Recognition of a HigA antidote protein by a nanobody

A leucine on a helix lay at the heart of this site, touched by all three complementarity-determining regions (CDRs) of the starting nanobody. It belonged to the target, a HigA family addiction module antidote protein from Pedobacter. All structures and outcomes here were computed, and none was tested by experiment.

Target sequence: MKRHNGPHINPGELLRDEVIQERGLTIEEGAILLGISTDELNKIYCGENLITKQIAIKISQVFGGNSELWIRIQNSFLNGATT

Starting binder: QVQLVESGGGLVQAGGSLRLSCAASGRTFNVLAIGWFRQAPGKEREIVGAIRLVDDSLYYADSVRGRVTISRDYAQNTVYLQMNSLKPEDTAVYYCAALELRVVRRGGRRDFYRYWGQGTQVTVSS

Here is the predicted structure of the unmutated complex.
Amino acid sequence: MKRHNGPHINPGELLRDEVIQERGLTIEEGAILLGISTDELNKIYCGENLITKQIAIKISQVFGGNSELWIRIQNSFLNGATT
Amino acid sequence: QVQLVESGGGLVQAGGSLRLSCAASGRTFNVLAIGWFRQAPGKEREIVGAIRLVDDSLYYADSVRGRVTISRDYAQNTVYLQMNSLKPEDTAVYYCAALELRVVRRGGRRDFYRYWGQGTQVTVSS
């Protein structure tokens, strides 16, 4: 799947690459820590499912950071997507 | 450091039930989750389910949906996997694993270490 460059960062890929994989965690470990299924996390990674507010809160509780940032990144991505 | 000991495996007939135990000892204060995994011969290790220790929230893999229950005994520091309606395809070595939070990186970054038990064999005969 072709990735768009620039400010429209896919938030699922950001979670995968910069948060979970960067820590050396498997998708299963990430899912366990977040309290969601591996299937749901994989769908978030590939952009099939959105990061809900509830999931954004879980990300911040587990890994730190600001849950609202995830929603803002996602909104920017969705507004910029032209495919 | 965290130490995990699985027990309760064995031979059971299809349709039967089995309860596995994961006893945790050592430095368990920062263990955030205990998960159950299984590995059948020639297959990759797969998650069965998990419990987050801060709030007891539960996760179950679709492959075992409706057939397993995870519970916890706080006094014994033990997590259980109750398996019902067992099938021959449930035959595997079952492992528990702990995910421990360590704050060892500069900047207060949250890092996570995994620890595995030795595994317990479950064999389901037809």

Numbering runs sequentially along each chain and follows no antibody scheme. That leucine, target Leu33, formed a nonpolar patch with Ile32, Val62 and Phe63, bordered by Glu22, Arg23 and Glu29. Each candidate was made by mutating the parent, the best binder up to that point.

1. Compared with the parent, the binder carrying R109N+R110E showed a large loss of predicted affinity. In CDR3, Arg109 had formed a salt bridge with target Glu22, while Arg110 had made a backbone hydrogen bond to target Arg23 and rested against Phe63. The candidate could not be placed reliably. Losing positive charge near Glu22 may have contributed, but the mutations were not tested separately.

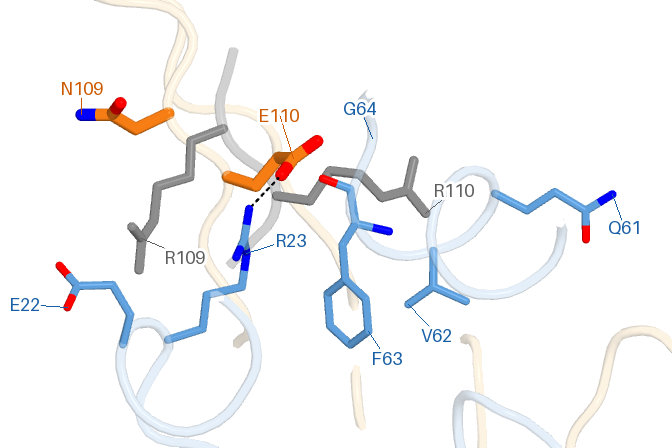
R109N+R110E is shown with old side chains in gray, new ones in orange, and target residues including Glu22, Arg23 and Phe63 in blue. Each close-up shows one of several predicted models, with close polar atoms joined by dashes; the text follows the consensus of the predictions, so the two can differ.

2. Introducing R102V brought a decline in predicted binding. Arg102 of CDR3 had held no steady contact with the target, yet the valine candidate had no dependable pose. The contacts did not explain the loss.

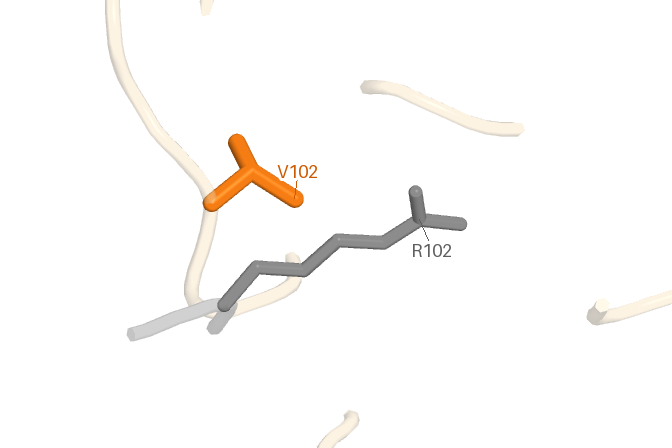
R102V is laid onto the parent's pose, with no target residue near enough to draw.

3. For the A50G candidate, the computed strength of binding stayed about the same. Ala50 of CDR2 had packed against target Ile32, which glycine only grazed, and binder Leu32 lost its contact with target Leu33. The methyl group appeared dispensable, but removing it gained nothing and the parent was kept.

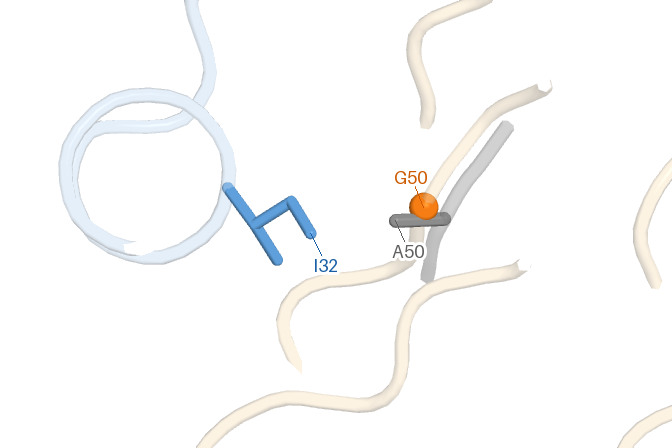
A50G is shown beside target Ile32.

4. Relative to the parent, the binder carrying F112M+R114L showed a steep drop in predicted affinity. In CDR3, Phe112 had covered target Arg23, Leu25, Leu33, Val62 and Phe63, while Arg114 had paired with target Glu29 and hydrogen-bonded to the Gly24 backbone. No credible pose remained. Methionine lacks the broad ring and leucine the charge, so either change could have been responsible.

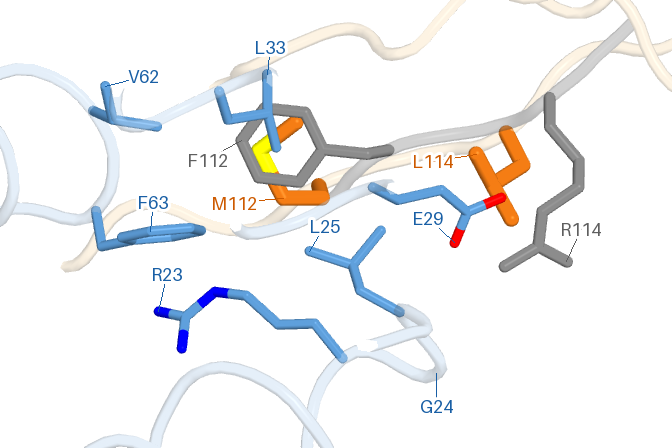
F112M+R114L is shown among target residues including Gly24, Glu29, Leu33 and Phe63.

5. Introducing R114Q alone weakened predicted binding and left the pose uncertain. Glutamine can donate hydrogen bonds, but it is shorter than arginine and neutral. This CDR3 position probably benefited from a charge to pair with target Glu29 and the length to reach the Gly24 backbone.

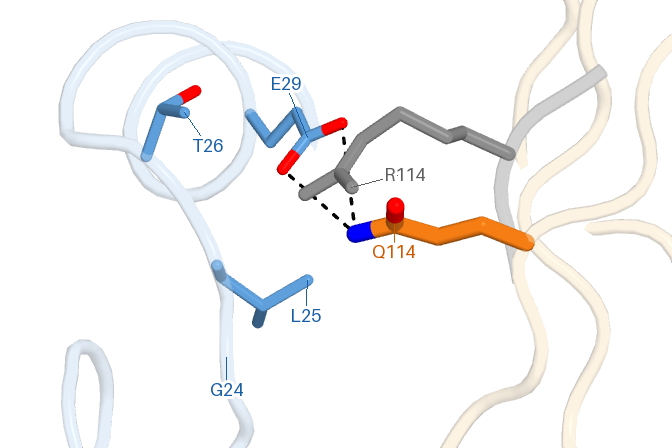
R114Q is shown with target Gly24, Leu25, Thr26 and Glu29.

6. For the L32F+V54I candidate, the modelled strength of binding grew, and it became the parent. In CDR1, Leu32 had touched only target Leu33, whereas Phe32 also reached Val62. Position 54 of CDR2 made no steady contact before or after. Binder Arg110 gained a backbone-to-backbone hydrogen bond with target Phe63, while binder Phe112 lost its packing against target Arg23 and Leu25. Wider coverage by the new ring was a plausible cause, though this pair could not establish it.

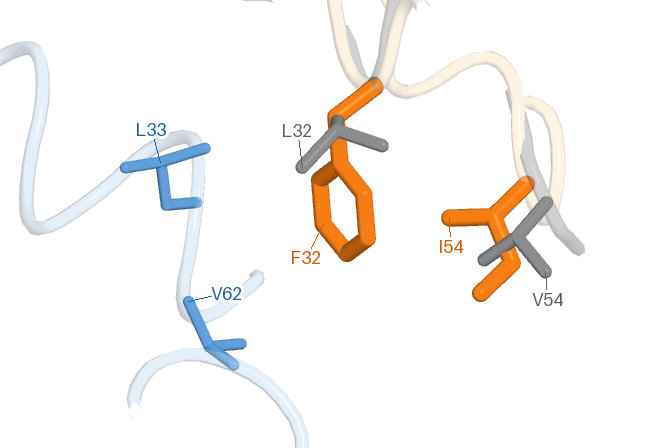
L32F+V54I is shown with target Leu33 and Val62.

7. Against the new parent, the binder carrying L99F+G108P showed a large loss of computed affinity. In CDR3, Leu99 had lain against target Glu29 and Leu33, and Gly108 had skimmed target Phe63, Gly64 and Gly65. No trustworthy pose emerged. The ring may have crowded the helix, or proline may have restricted the loop.

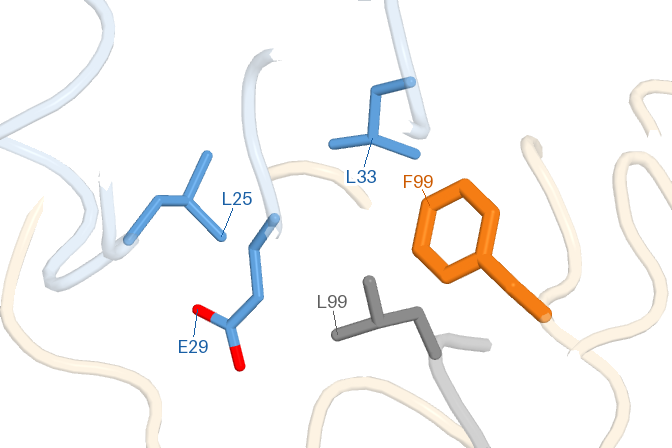
L99F is shown with target Leu25, Glu29 and Leu33.

8. Introducing V103G produced a sharp decline in predicted binding, with no well-defined complex. Val103 of CDR3 had made no lasting target contact, so the interface offered no direct explanation. Glycine may have made the loop too flexible.

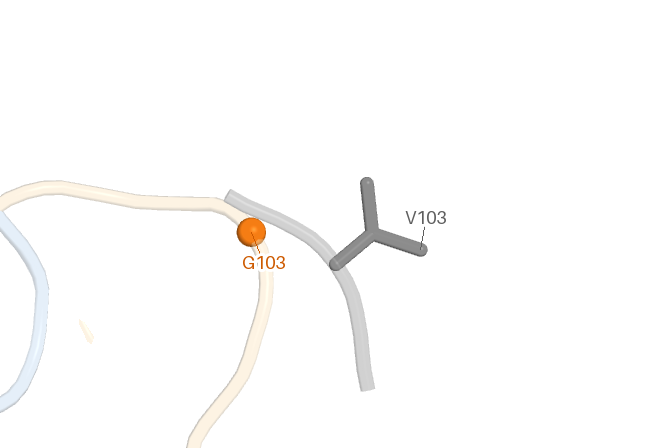
V103G is superimposed on the parent's pose, with no target residue close enough to appear.

9. For the F32Y candidate, predicted binding persisted at about the parent's strength. Tyrosine in CDR1 kept the contact with target Leu33 but not Val62. Binder Arg52 gained packing against target Leu33 and a hydrogen bond to the Ile32 backbone, while framework Ile47 lost touch with target Ile32. These changes may have balanced out, and the parent kept Phe32.

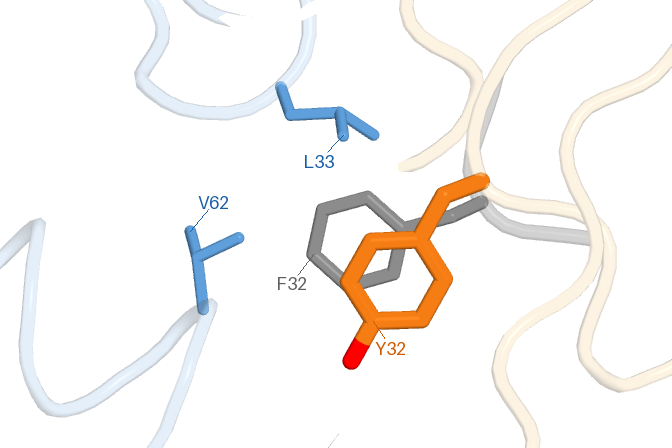
F32Y is shown beside target Leu33 and Val62.

10. Compared with the parent, the binder carrying L58T showed essentially no change in predicted affinity and was not carried forward. Neither side chain at this CDR2 position engaged the target steadily, which probably explained the tolerance for a smaller, more polar residue.

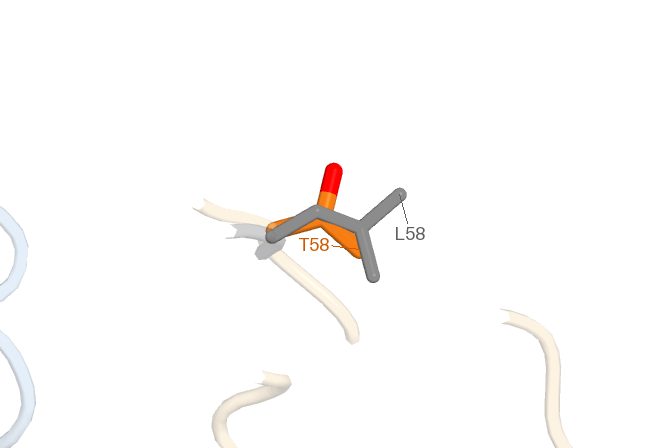
L58T is shown with no target residue near enough to draw.

11. Introducing Y59V gave a large improvement in predicted binding, and this candidate became the parent. Tyr59 of CDR2 had packed against target Ile32 and hydrogen-bonded to Thr38, whereas valine settled against target Gly35 and Ile36. Binder Phe37 and Leu99 now both reached target Ile32, and binder Arg110 exchanged its hydrogen bond to the backbone of target Phe63 for one to that of Val62. The compact side chain seemingly allowed a closer nonpolar fit that outweighed the lost bond to Thr38.

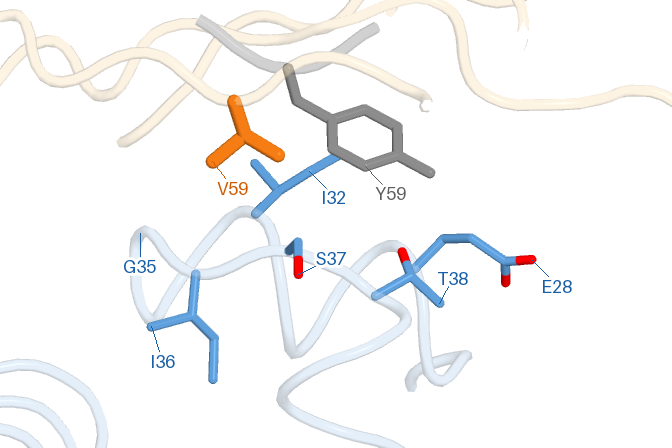
Y59V is shown with target residues including Ile32, Gly35, Ile36 and Thr38.

12. For the L99V+Y113F candidate, the computed strength of binding shrank greatly. In CDR3, Leu99 had contacted target Glu29, Ile32 and Leu33, but valine only brushed Leu33. Binder Phe113 grazed target Ile32, where tyrosine had made no steady contact. The pose shifted, bringing binder Arg52 into a hydrogen bond with target Gln61 but also near the like-charged Lys58, and binder Phe37 left target Ile32. Shortening residue 99 may have loosened the fit, although its effect was not isolated.

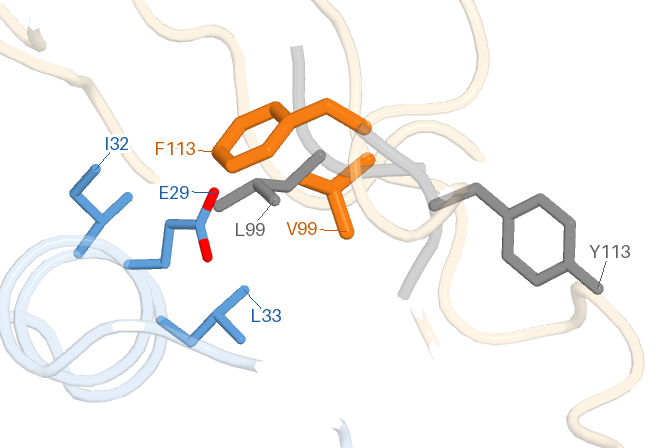
L99V+Y113F is shown with target Glu29, Ile32 and Leu33.

13. Relative to the parent, the binder carrying the reversion F32L showed a large loss of predicted affinity. Leucine held target Leu33 but missed Val62. Binder Arg52 and Val59 gained contact with target Ile32 as framework Phe37 and Ile47 lost it, and Arg52 gave up its hydrogen bond to the target Leu33 backbone. This isolated the value of Phe32 in this parent. Since tyrosine had earlier lost the Val62 contact without penalty, aromatic bulk probably mattered more than that one contact.

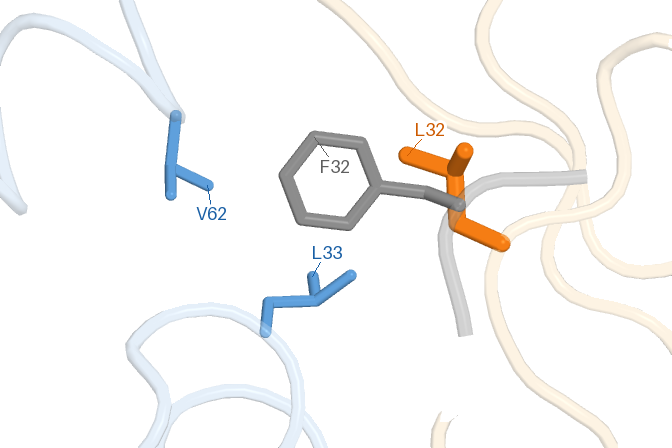
F32L is shown beside target Leu33 and Val62.

14. Introducing R52Y+V59R led to a severe decline in modelled binding, with no reliable pose. In CDR2, Arg52 had hydrogen-bonded to the backbone of target Leu33 and Leu34, and Val59 had fitted against target Gly35 and Ile36. Arginine suits the exposed carbonyls at a helix end, a role tyrosine may have filled poorly. A long, charged residue at position 59 could equally have spoiled the fit.

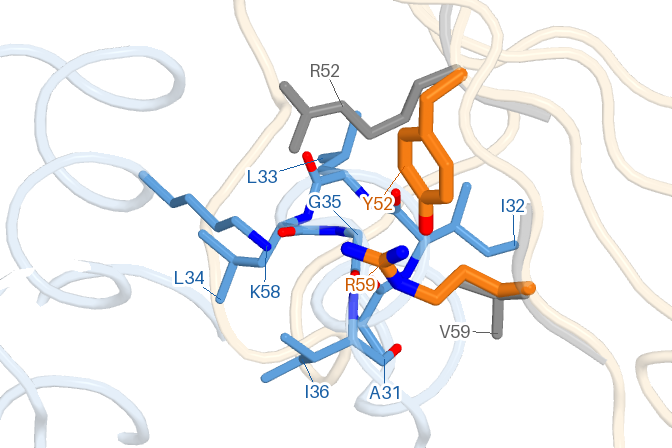
R52Y+V59R is laid onto the parent's pose near target residues including Leu33, Leu34, Gly35 and Ile36.

15. For the F32Y+A33K candidate, predicted binding strength fell steeply, and its placement was uncertain. In CDR1, Phe32 had covered target Leu33 and Val62, while Ala33 had just reached target Ile32. F32Y alone had been tolerated in an earlier parent, so suspicion fell on lysine, which would bring bulk and charge to a nonpolar surface.

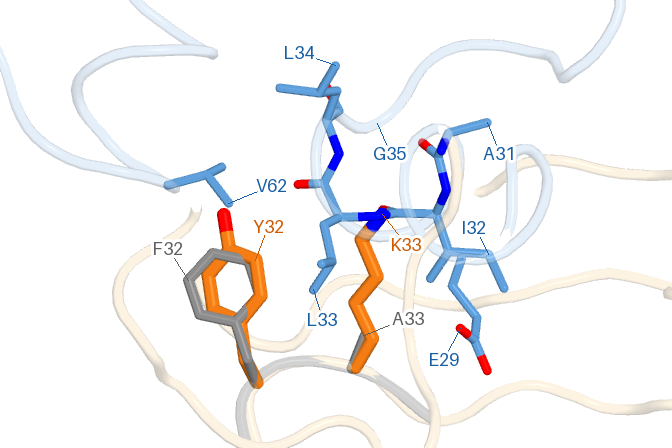
F32Y+A33K is laid onto the parent's pose near target residues including Ile32, Leu33 and Val62.

16. Compared with the parent, the binder carrying F32L+L99I showed a large loss of computed affinity and had no convincing pose. Both original side chains, one from CDR1 and one from CDR3, had pressed on target Leu33. F32L had been very costly by itself, so the effect of the differently branched isoleucine could not be judged.

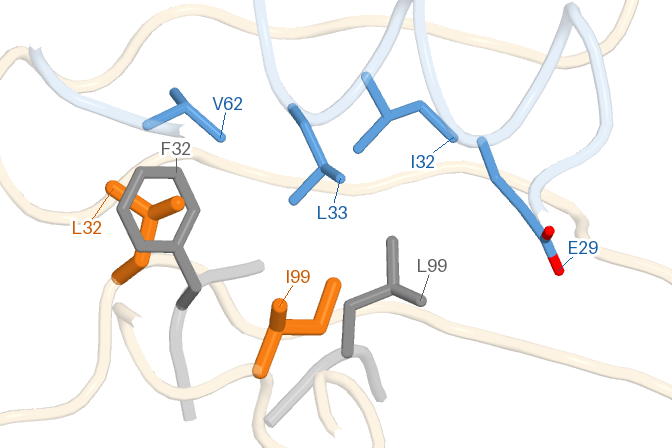
F32L+L99I is shown with target Glu29, Ile32, Leu33 and Val62.

17. Introducing F32Y+R52M brought a sharp decline in predicted binding. Binder Tyr32 touched only target Leu33. Binder Met52 packed against target Ile32 and Leu33 but could not replace arginine's hydrogen bonds to the backbone. Target Ile32 also lost binder Phe37 and Leu99, and target Ile36 lost binder Val59. The missing hydrogen bonds were a likely cause, although F32Y was never tested alone in this parent.

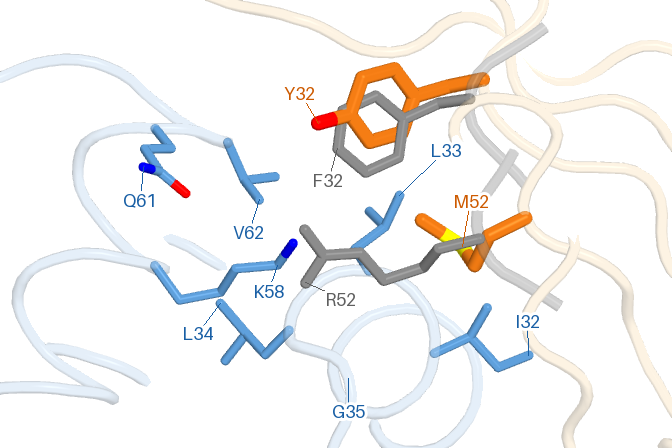
F32Y+R52M is shown with target residues including Ile32, Leu33, Leu34 and Val62.

18. For the F32Y+R110Y candidate, the modelled strength of binding shrank greatly, and no dependable pose was found. Binder Phe32 had spanned target Leu33 and Val62. Arg110 of CDR3 had lain along target Val62 and Phe63 and hydrogen-bonded to Arg23 and the backbone of Gln61 and Val62. A rigid tyrosine at position 110 probably could not reproduce that network, but the pair left the cause open.

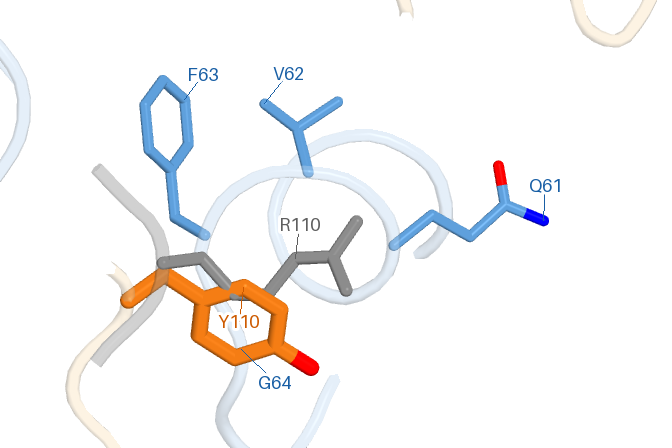
R110Y is shown with target Gln61, Val62, Phe63 and Gly64.

The best design overall was candidate 11, carrying L32F+V54I+Y59V. It was predicted to bind far better than the starting nanobody, with moderate confidence in the modelled interface.

Final binder: QVQLVESGGGLVQAGGSLRLSCAASGRTFNVFAIGWFRQAPGKEREIVGAIRLIDDSLVYADSVRGRVTISRDYAQNTVYLQMNSLKPEDTAVYYCAALELRVVRRGGRRDFYRYWGQGTQVTVSS

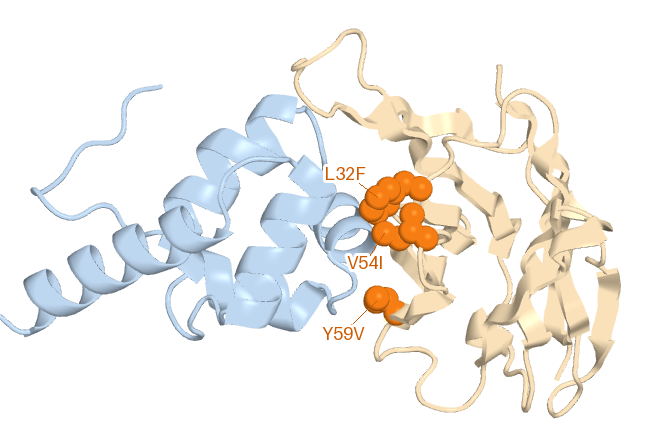
The final complex is shown with the target in pale blue, the binder in pale orange and the side chains changed by L32F+V54I+Y59V as orange spheres.

The predictions favored close nonpolar packing around target Ile32, Leu33, Val62 and Phe63. On the binder, this meant an aromatic ring at position 32 and a compact valine at 59, supported by Leu99, Phe112 and framework Phe37 and Ile47. Around that core, binder arginines at 52, 110 and 114 hydrogen-bonded to the target backbone, while binder Arg109, Asp111 and Arg114 paired with target Glu22, Arg23 and Glu29, respectively. Of those arginines, only Arg114 was tested alone.

The predictions disfavored replacing these arginines, returning to leucine at binder position 32, or making the CDR3 mutations R102V and V103G, even though neither position contacted the target steadily. Paired mutations argued more tentatively against altering binder Leu99 or Phe112, placing proline at 108, or adding long positive side chains at 33 or 59.